An arginine on a surface loop is the most distinctive residue of this site on acylphosphatase from an unclassified Bosea. Its side chain offers a binder both a long stem to lie against and a positive tip to pair with.

The target sequence is: MTALRIIVSGVVQGVGYRQWLRERALLAGVAGWVRNRSDGTVEALLAGAPDTLEALVAEARKGPRGARVTDIERREASAADHADPDFPIAPSL

The starting design, an 87-residue minibinder, is: PTLAELFERLRKRFAKTLRAEYDRLKAQGLSAKAIMDRIFEILAAELIANPEKGWEDDGRMFVLNQVVTAYVRRENEAAGEDPDAGQ

This is the structural model for those sequences.
């Protein structure tokens, strides 16, 4: 298991992105969480098998209908044990 | 309120518009994806103007996407071979 933190930029808040990403993560068996940030971005922690995470990030680049993703910044996550298997929508930051 | 409850509320609220726009766009020869995109755009604008009380914007748009997608897929299957398309 590995972990990855992403910051998603674009038209990504108020368009169903967090709920959509949670659904995709749960279907893929990826643990973590997702939240809005005050700067208009969406942040997520993704924990799972490396190939599964790459597939999920590729989906995240597309987003749901109504979203327009312009960039995904990748950052290293801390220990993977902070990820929740229910992939909650966490409080906005 | 649950996402399933919101799904049924939006499906019922937009039933006439879904039918009218699907028929119009299908007659123009648009693909399933193009029909979904166009109908979602129309209904999203309506939801922004007249929101469903008690649901947050992110949840509403997520569920609206599901309503539109399910409707168009079901209608395309019914046009093909699905006699039970009514509900």
């Amino acid at each position: 298991m590995t972990a990855l933190r992403i910051i998603v930029s674009g038209v990504v808040q108020g368009v169903g992105y967090r709920q959509w990403l949670r659904e995709r993560a749960l279907l893929a068996g990826v643990a973590g969480w997702v939240r809005n940030r005050s700067d208009g971005t969406v942040e997520a922690l993704l924990a799972g098998a490396p190939d599964t995470l790459e597939a999920l990030v590729a989906e995240a680049r597309k987003g749901p209908r109504g979203a327009r993703v312009t960039d995904i910044e990748r950052r290293e996550a801390s220990a993977a044990d902070h990820a929740d298997p229910d992939f909650p929508i966490a409080p906005s930051l | 309120p649950t996402l399933a409850e919101l799904f049924e509320r939006l499906r019922k609220r937009f039933a006439k518009t879904l039918r009218a726009e699907y028929d119009r766009l299908k007659a123009q020869g648009l693909s399933a994806k193009a029909i979904m995109d166009r109908i979602f755009e129309i209904l999203a604008a309506e939801l922004i103007a007249n929101p469903e009380k008690g649901w947050e914007d992110d949840g509403r748009m997520f569920v609206l996407n599901q309503v539109v997608t399910a409707y168009v897929r079901r209608e395309n299957e019914a046009a093909g071979e699905d006699p039970d398309a009514g509900q």

All structures and effects on binding described here are inferred by computation, not observed in experiments.

That arginine is the target's R65. At the start, binder residues M36, F40 and N65 gather around it, and D37 forms a salt bridge with it. Nearby, the binder's D58 hydrogen bonds to the target backbone at G16 and Y17 and, like E56, pairs with the target's R18. The binder's M61 rests on the target's V15, and its F62 lies across a target helix. Each step makes one or more replacements in the baseline, the best design so far, and is compared with it.

The first step is Q66->K, in the binder's third helix, and the predicted effect is negative. The glutamine has no lasting contact with the target, and the lysine variant cannot be placed with confidence. The contacts do not explain this result, and the baseline stays as it is.

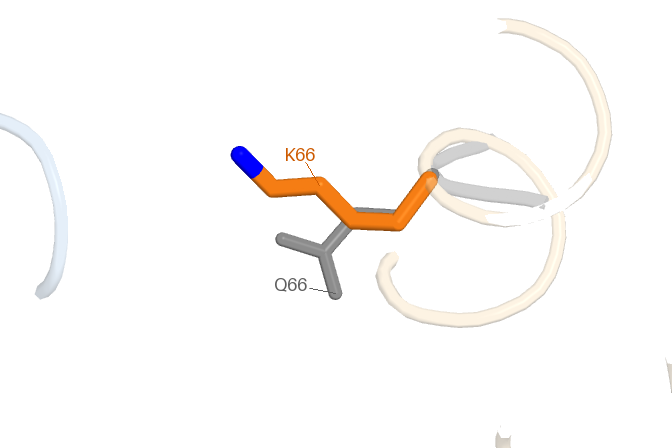
Q66->K laid onto the earlier pose, with no target residue near enough to draw; close-ups show the old side chain in gray, the new one in orange and target residues in blue. The close-ups each come from a single predicted structure, whose polar contacts are dashed; only those that persist from model to model count as bonds in the text.

With F40->Y in the second helix and F62->Y in the third, the modelled interaction gets weaker. In the baseline, F40 lies against the target's R65 and G66, and F62 against its Q19, W20 and E23. Tyrosine adds a hydroxyl that needs room and a polar partner. Either position might lack these, but the variant has no reliable pose, and both replacements are dropped.

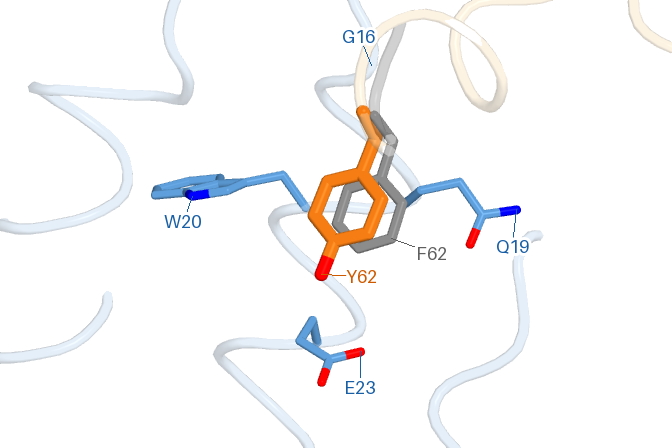
F62->Y laid onto the earlier pose, with target residues G16, Q19, W20 and E23.

F62->N, made alone, is expected to give a weaker binder. Asparagine is smaller and more polar than phenylalanine, so it probably cannot cover the patch around the target's W20 as the ring does. No dependable complex emerges, and F62 stays.

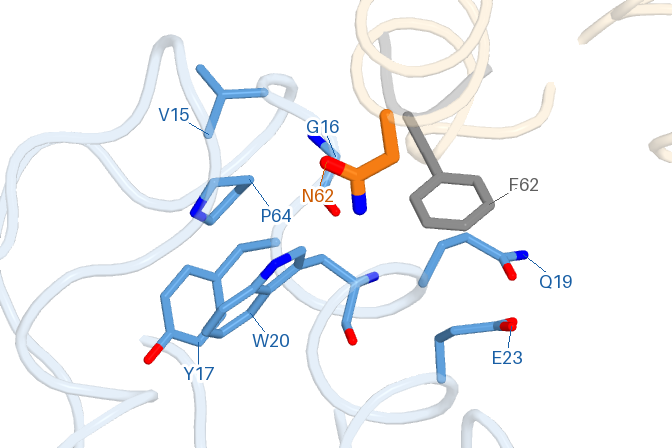
F62->N overlaid on the earlier pose, among target residues including Q19, W20 and E23.

The next step combines F40->Y with T69->E, and the modelled interaction gets stronger. Y40 rests on the target's R65 and G66 just as phenylalanine does. In the third helix, T69 only grazes R65, whereas the longer, negatively charged glutamate forms a salt bridge with it. That bridge is a plausible explanation, although this step cannot separate the two replacements. Both enter the baseline.

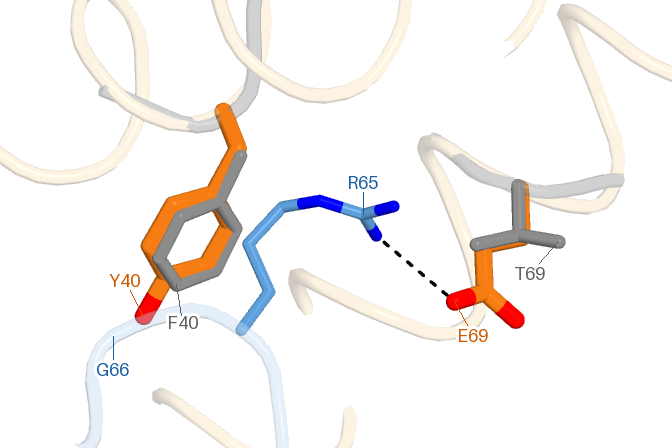
F40->Y and T69->E, with target residues R65 and G66.

For D57->V with E69->K, both in the third helix, the predicted effect is strongly negative. D57 has only a glancing contact with the target's G14, while E69 pairs with its R65. Lysine would turn that attraction into repulsion, but the variant's placement is uncertain and the valine may contribute too. Neither is kept.

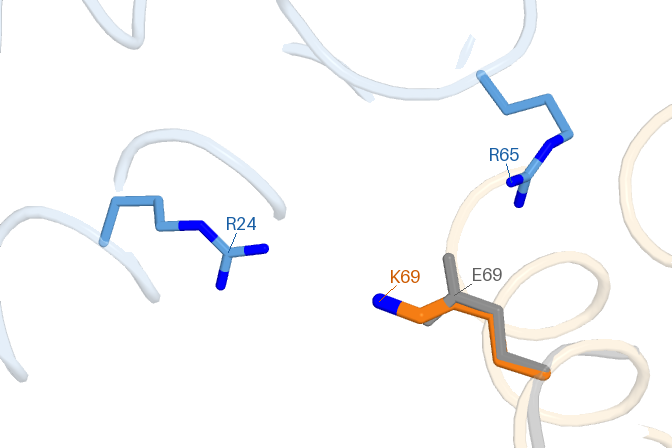
E69->K laid onto the earlier pose, with target residues R24 and R65.

The D58->P variant is expected to be a much weaker binder. From the third helix, D58 hydrogen bonds to the backbone of the target's G16 and Y17 and forms a salt bridge with its R18. A proline side chain can do neither and may also distort the helix, which would account for the lack of a convincing pose. The baseline keeps its aspartate.

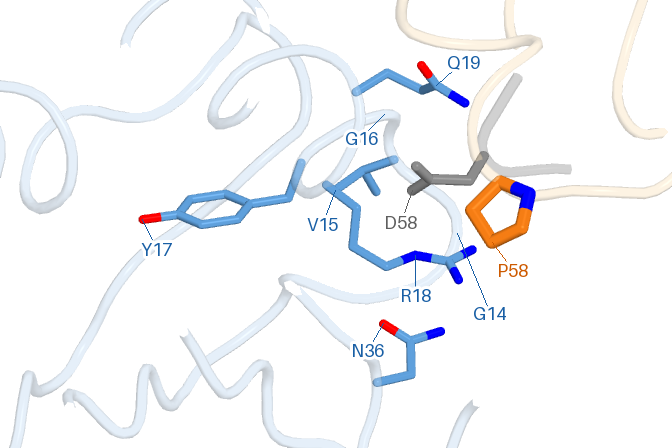
D58->P overlaid on the earlier pose, with target residues G14 through Q19 and N36.

With F62->R, the modelled interaction gets much weaker. The baseline's ring sits on the target's Q19 and W20, while the arginine variant finds no settled position. As with asparagine, the likely problem is the loss of a broad nonpolar face, here compounded by a charge that is costly to bury. F62 is retained.

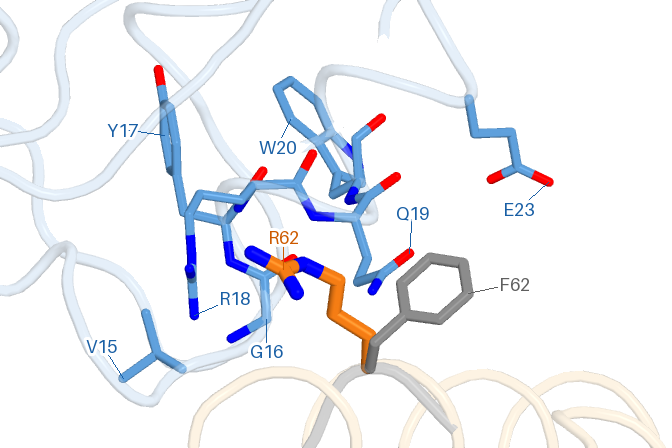
F62->R laid onto the earlier pose, among target residues including R18, Q19, W20 and E23.

Pairing M36->R in the second helix with D58->L has a large negative predicted effect. M36 lies along the target's R65, so arginine there would bring like charges together. Leucine roughly shares the branched shape of D58 but cannot bond to the target's backbone or pair with its R18. Either change could explain why the variant has no trustworthy pose, and both are discarded.

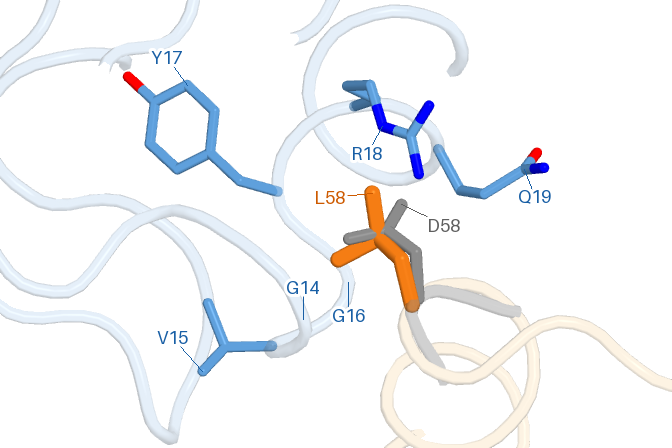
D58->L overlaid on the earlier pose, with target residues G14 through Q19.

M36->E together with Q66->Y is expected to make a weaker binder. E36 still lies against the target's R65 and adds a salt bridge to it. Q66 brushes the target's E23, whereas Y66 makes no consistent contact. These contacts do not readily explain the decline, a reminder that a new salt bridge is no guarantee of a better design. The baseline is unchanged.

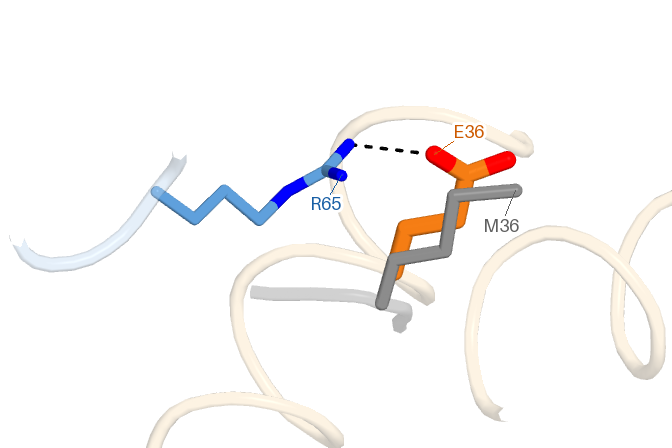
M36->E beside the target's R65.

When L3->N in the first helix accompanies D37->E in the second, the modelled interaction gets much weaker. L3 makes only passing contact with the target's Q19, and D37 pairs with its R65. Glutamate preserves the charge but may carry it too far, while asparagine may disturb the binder's own packing. With no secure pose, both remain conjectures, and neither replacement goes forward.

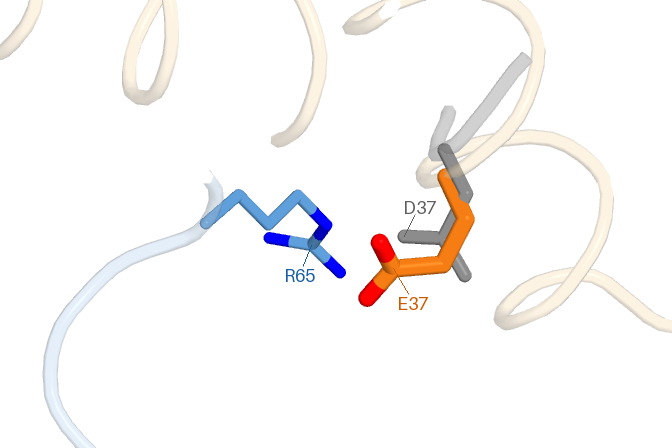
D37->E beside the target's R65.

For D57->A with N76->F, both in the third helix, the predicted effect is positive. Position 57 skims the target's G14 before and after, and position 76 has no steady partner in either design. The binder's E56 even loses its salt bridge to the target's R18, so the contacts do not explain the gain. Alanine may suit the helix or relieve crowding of negative charge between E56 and D58, but neither replacement is isolated. Both join the baseline.

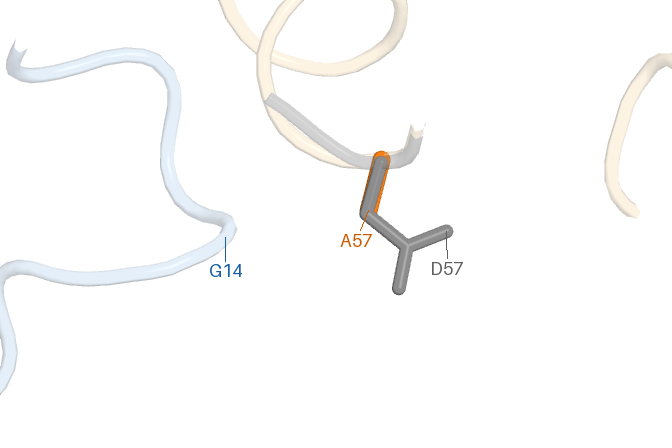
D57->A beside the target's G14.

Q66->K is now made on this baseline, and the modelled interaction gets stronger. Here Q66 hydrogen bonds to the target's E23, and lysine converts that contact into a salt bridge. The same replacement is unfavorable in the starting design, where Q66 has no regular partner. The intervening changes may have brought this position within useful reach of E23, so a replacement can be worth retesting in a new background. K66 is carried forward.

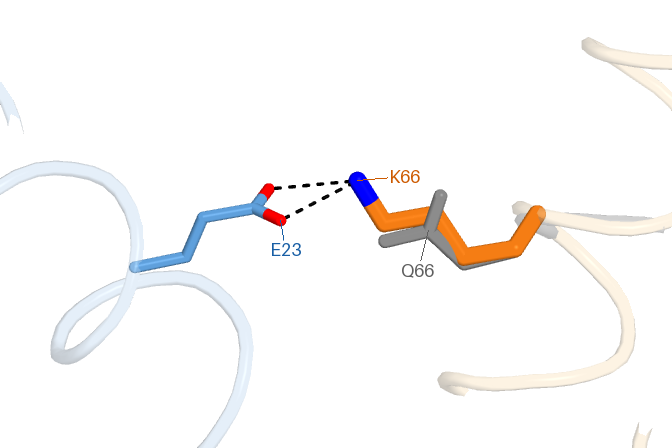
Q66->K beside the target's E23.

A variant with A57->M and N65->F is expected to be a far weaker binder. A57 now sits against the target's G14, where methionine may be too large. The binder's N65, also in the third helix, hydrogen bonds to the backbone of the target's R65, which a phenylalanine side chain cannot do. The variant cannot be positioned reliably, and the pair is set aside with the blame unresolved.

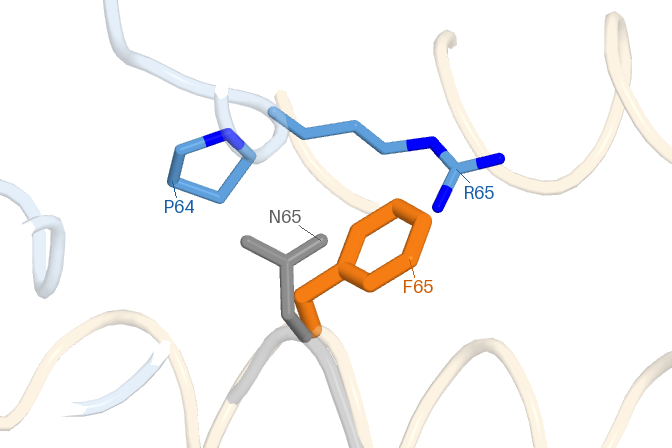
N65->F laid onto the earlier pose, with target residues P64 and R65.

The predicted effect of E69->L is strongly negative. Leucine suits a helix but has no charge to continue the salt bridge with the target's R65, and no clear binding pose remains. Because nothing else changes, this is good evidence that the acid matters at this position. E69 stays.

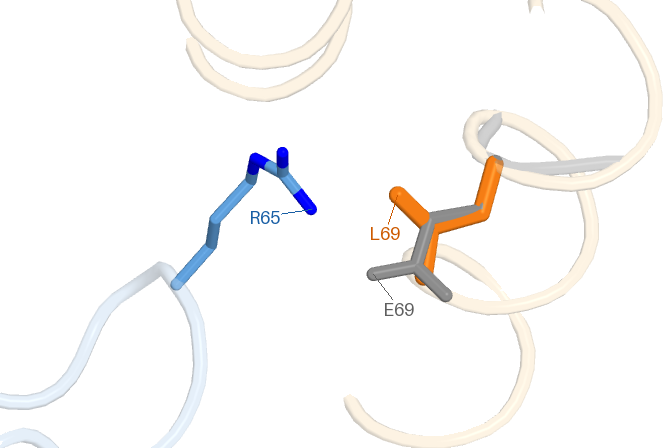
E69->L overlaid on the earlier pose, beside the target's R65.

With D37->L and A57->I, the modelled interaction gets much weaker. Leucine removes the charge by which D37 holds the target's R65, and isoleucine puts a bulky, branched group where alanine meets the target's G14. Lost attraction, crowding or both could leave the variant without a well-defined pose. The baseline takes neither replacement.

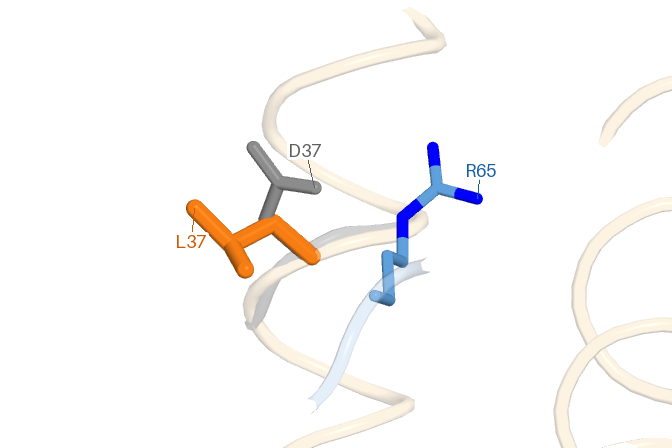
D37->L laid onto the earlier pose, beside the target's R65.

M36->W combined with Y40->W is expected to give a much weaker binder. Both baseline residues lie against the target's R65, and Y40 also touches its G66 and now hydrogen bonds to the R65 backbone. Two tryptophans a helical turn apart may be more than this loop can accommodate, though the variant's pose is too uncertain to tell. Both are dropped.

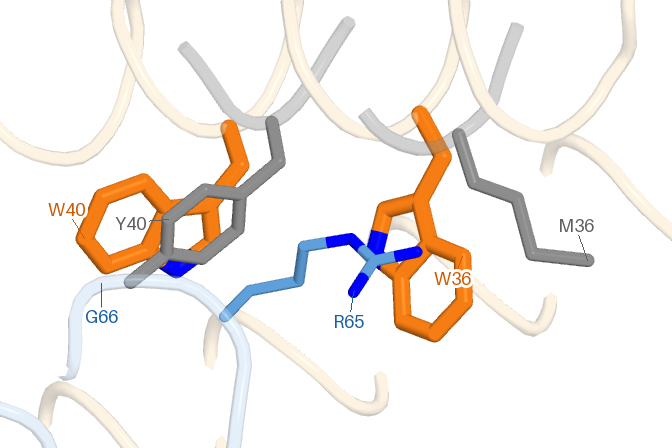
Y40->W and M36->W, with target residues R65 and G66.

Y40->F restores the starting residue, and the predicted effect is positive. Phenylalanine keeps the packing against the target's R65 and G66 while giving up the backbone hydrogen bond. Perhaps that bond does not repay the cost of taking the hydroxyl out of water. The result also suggests that the earlier gain from F40->Y with T69->E comes from the glutamate, although the backgrounds differ. F40 enters the baseline.

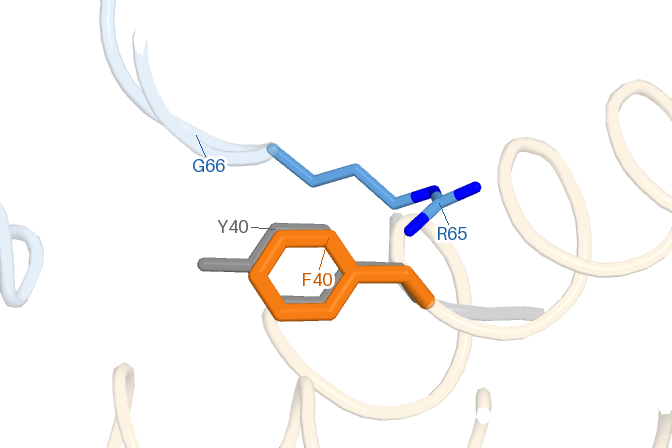
Y40->F, with target residues R65 and G66.

With E69->P, the modelled interaction gets far weaker. Proline cannot form the salt bridge to the target's R65, and the variant has no credible pose. It may also kink the third helix, but leucine fares badly here too, so loss of the acid is the simplest shared explanation. The baseline keeps E69.

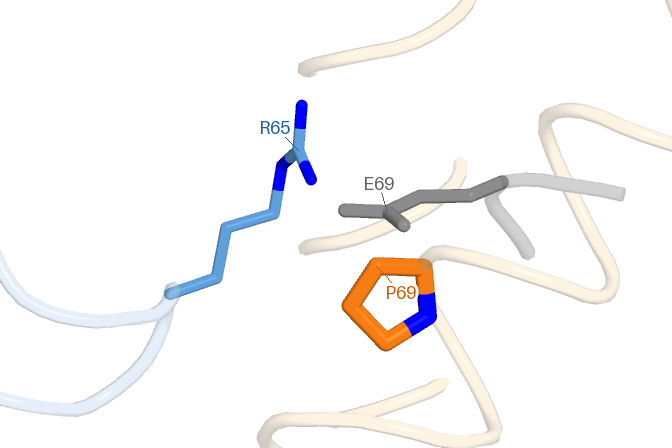
E69->P overlaid on the earlier pose, beside the target's R65.

The best design overall carries D57->A, Q66->K, T69->E and N76->F relative to the start. It is expected to be a much stronger binder, and its interface is modelled with confidence.

Its sequence is: PTLAELFERLRKRFAKTLRAEYDRLKAQGLSAKAIMDRIFEILAAELIANPEKGWEADGRMFVLNKVVEAYVRREFEAAGEDPDAGQ

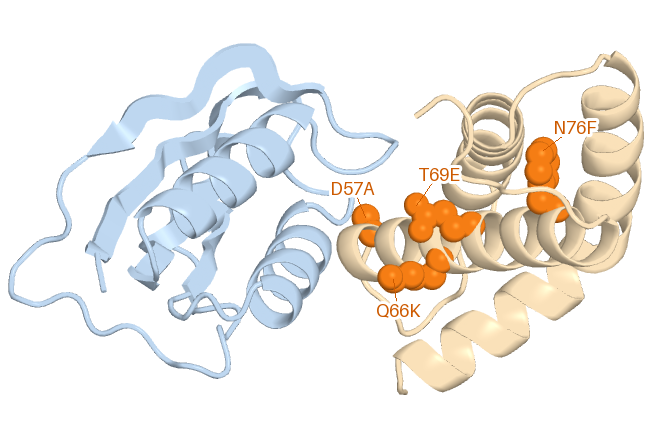
The whole final complex, with the target in pale blue, the binder in pale orange and the side chains that differ from the start as orange spheres.

Against this target, the predictions favor a binder that surrounds R65 with complementary chemistry. Binder residues D37 and E69 supply negative charge, M36 and F40 supply nonpolar packing, and N65 bonds to the loop's backbone. They also favor aspartate at binder position 58, which in the final model bonds to the backbone of the target's G14, V15 and G16 and pairs with its R18. Around it, the binder's small A57 fits against G14, M61 rests on V15, and the ring of F62 covers Q19 and W20. Lysine at binder position 66 is favored where it can reach the target's E23. The binder's F76 has no demonstrated role at the interface.

The predictions disfavor replacing the binder's acids at 58 and 69, or putting a polar or charged side chain at 62, and they prefer phenylalanine to tyrosine at 40. With less certainty, since the evidence comes from paired replacements, they also warn against altering D37 or N65, adding bulk at 36, 40 or 57, and aiming a positive charge at the target's R65.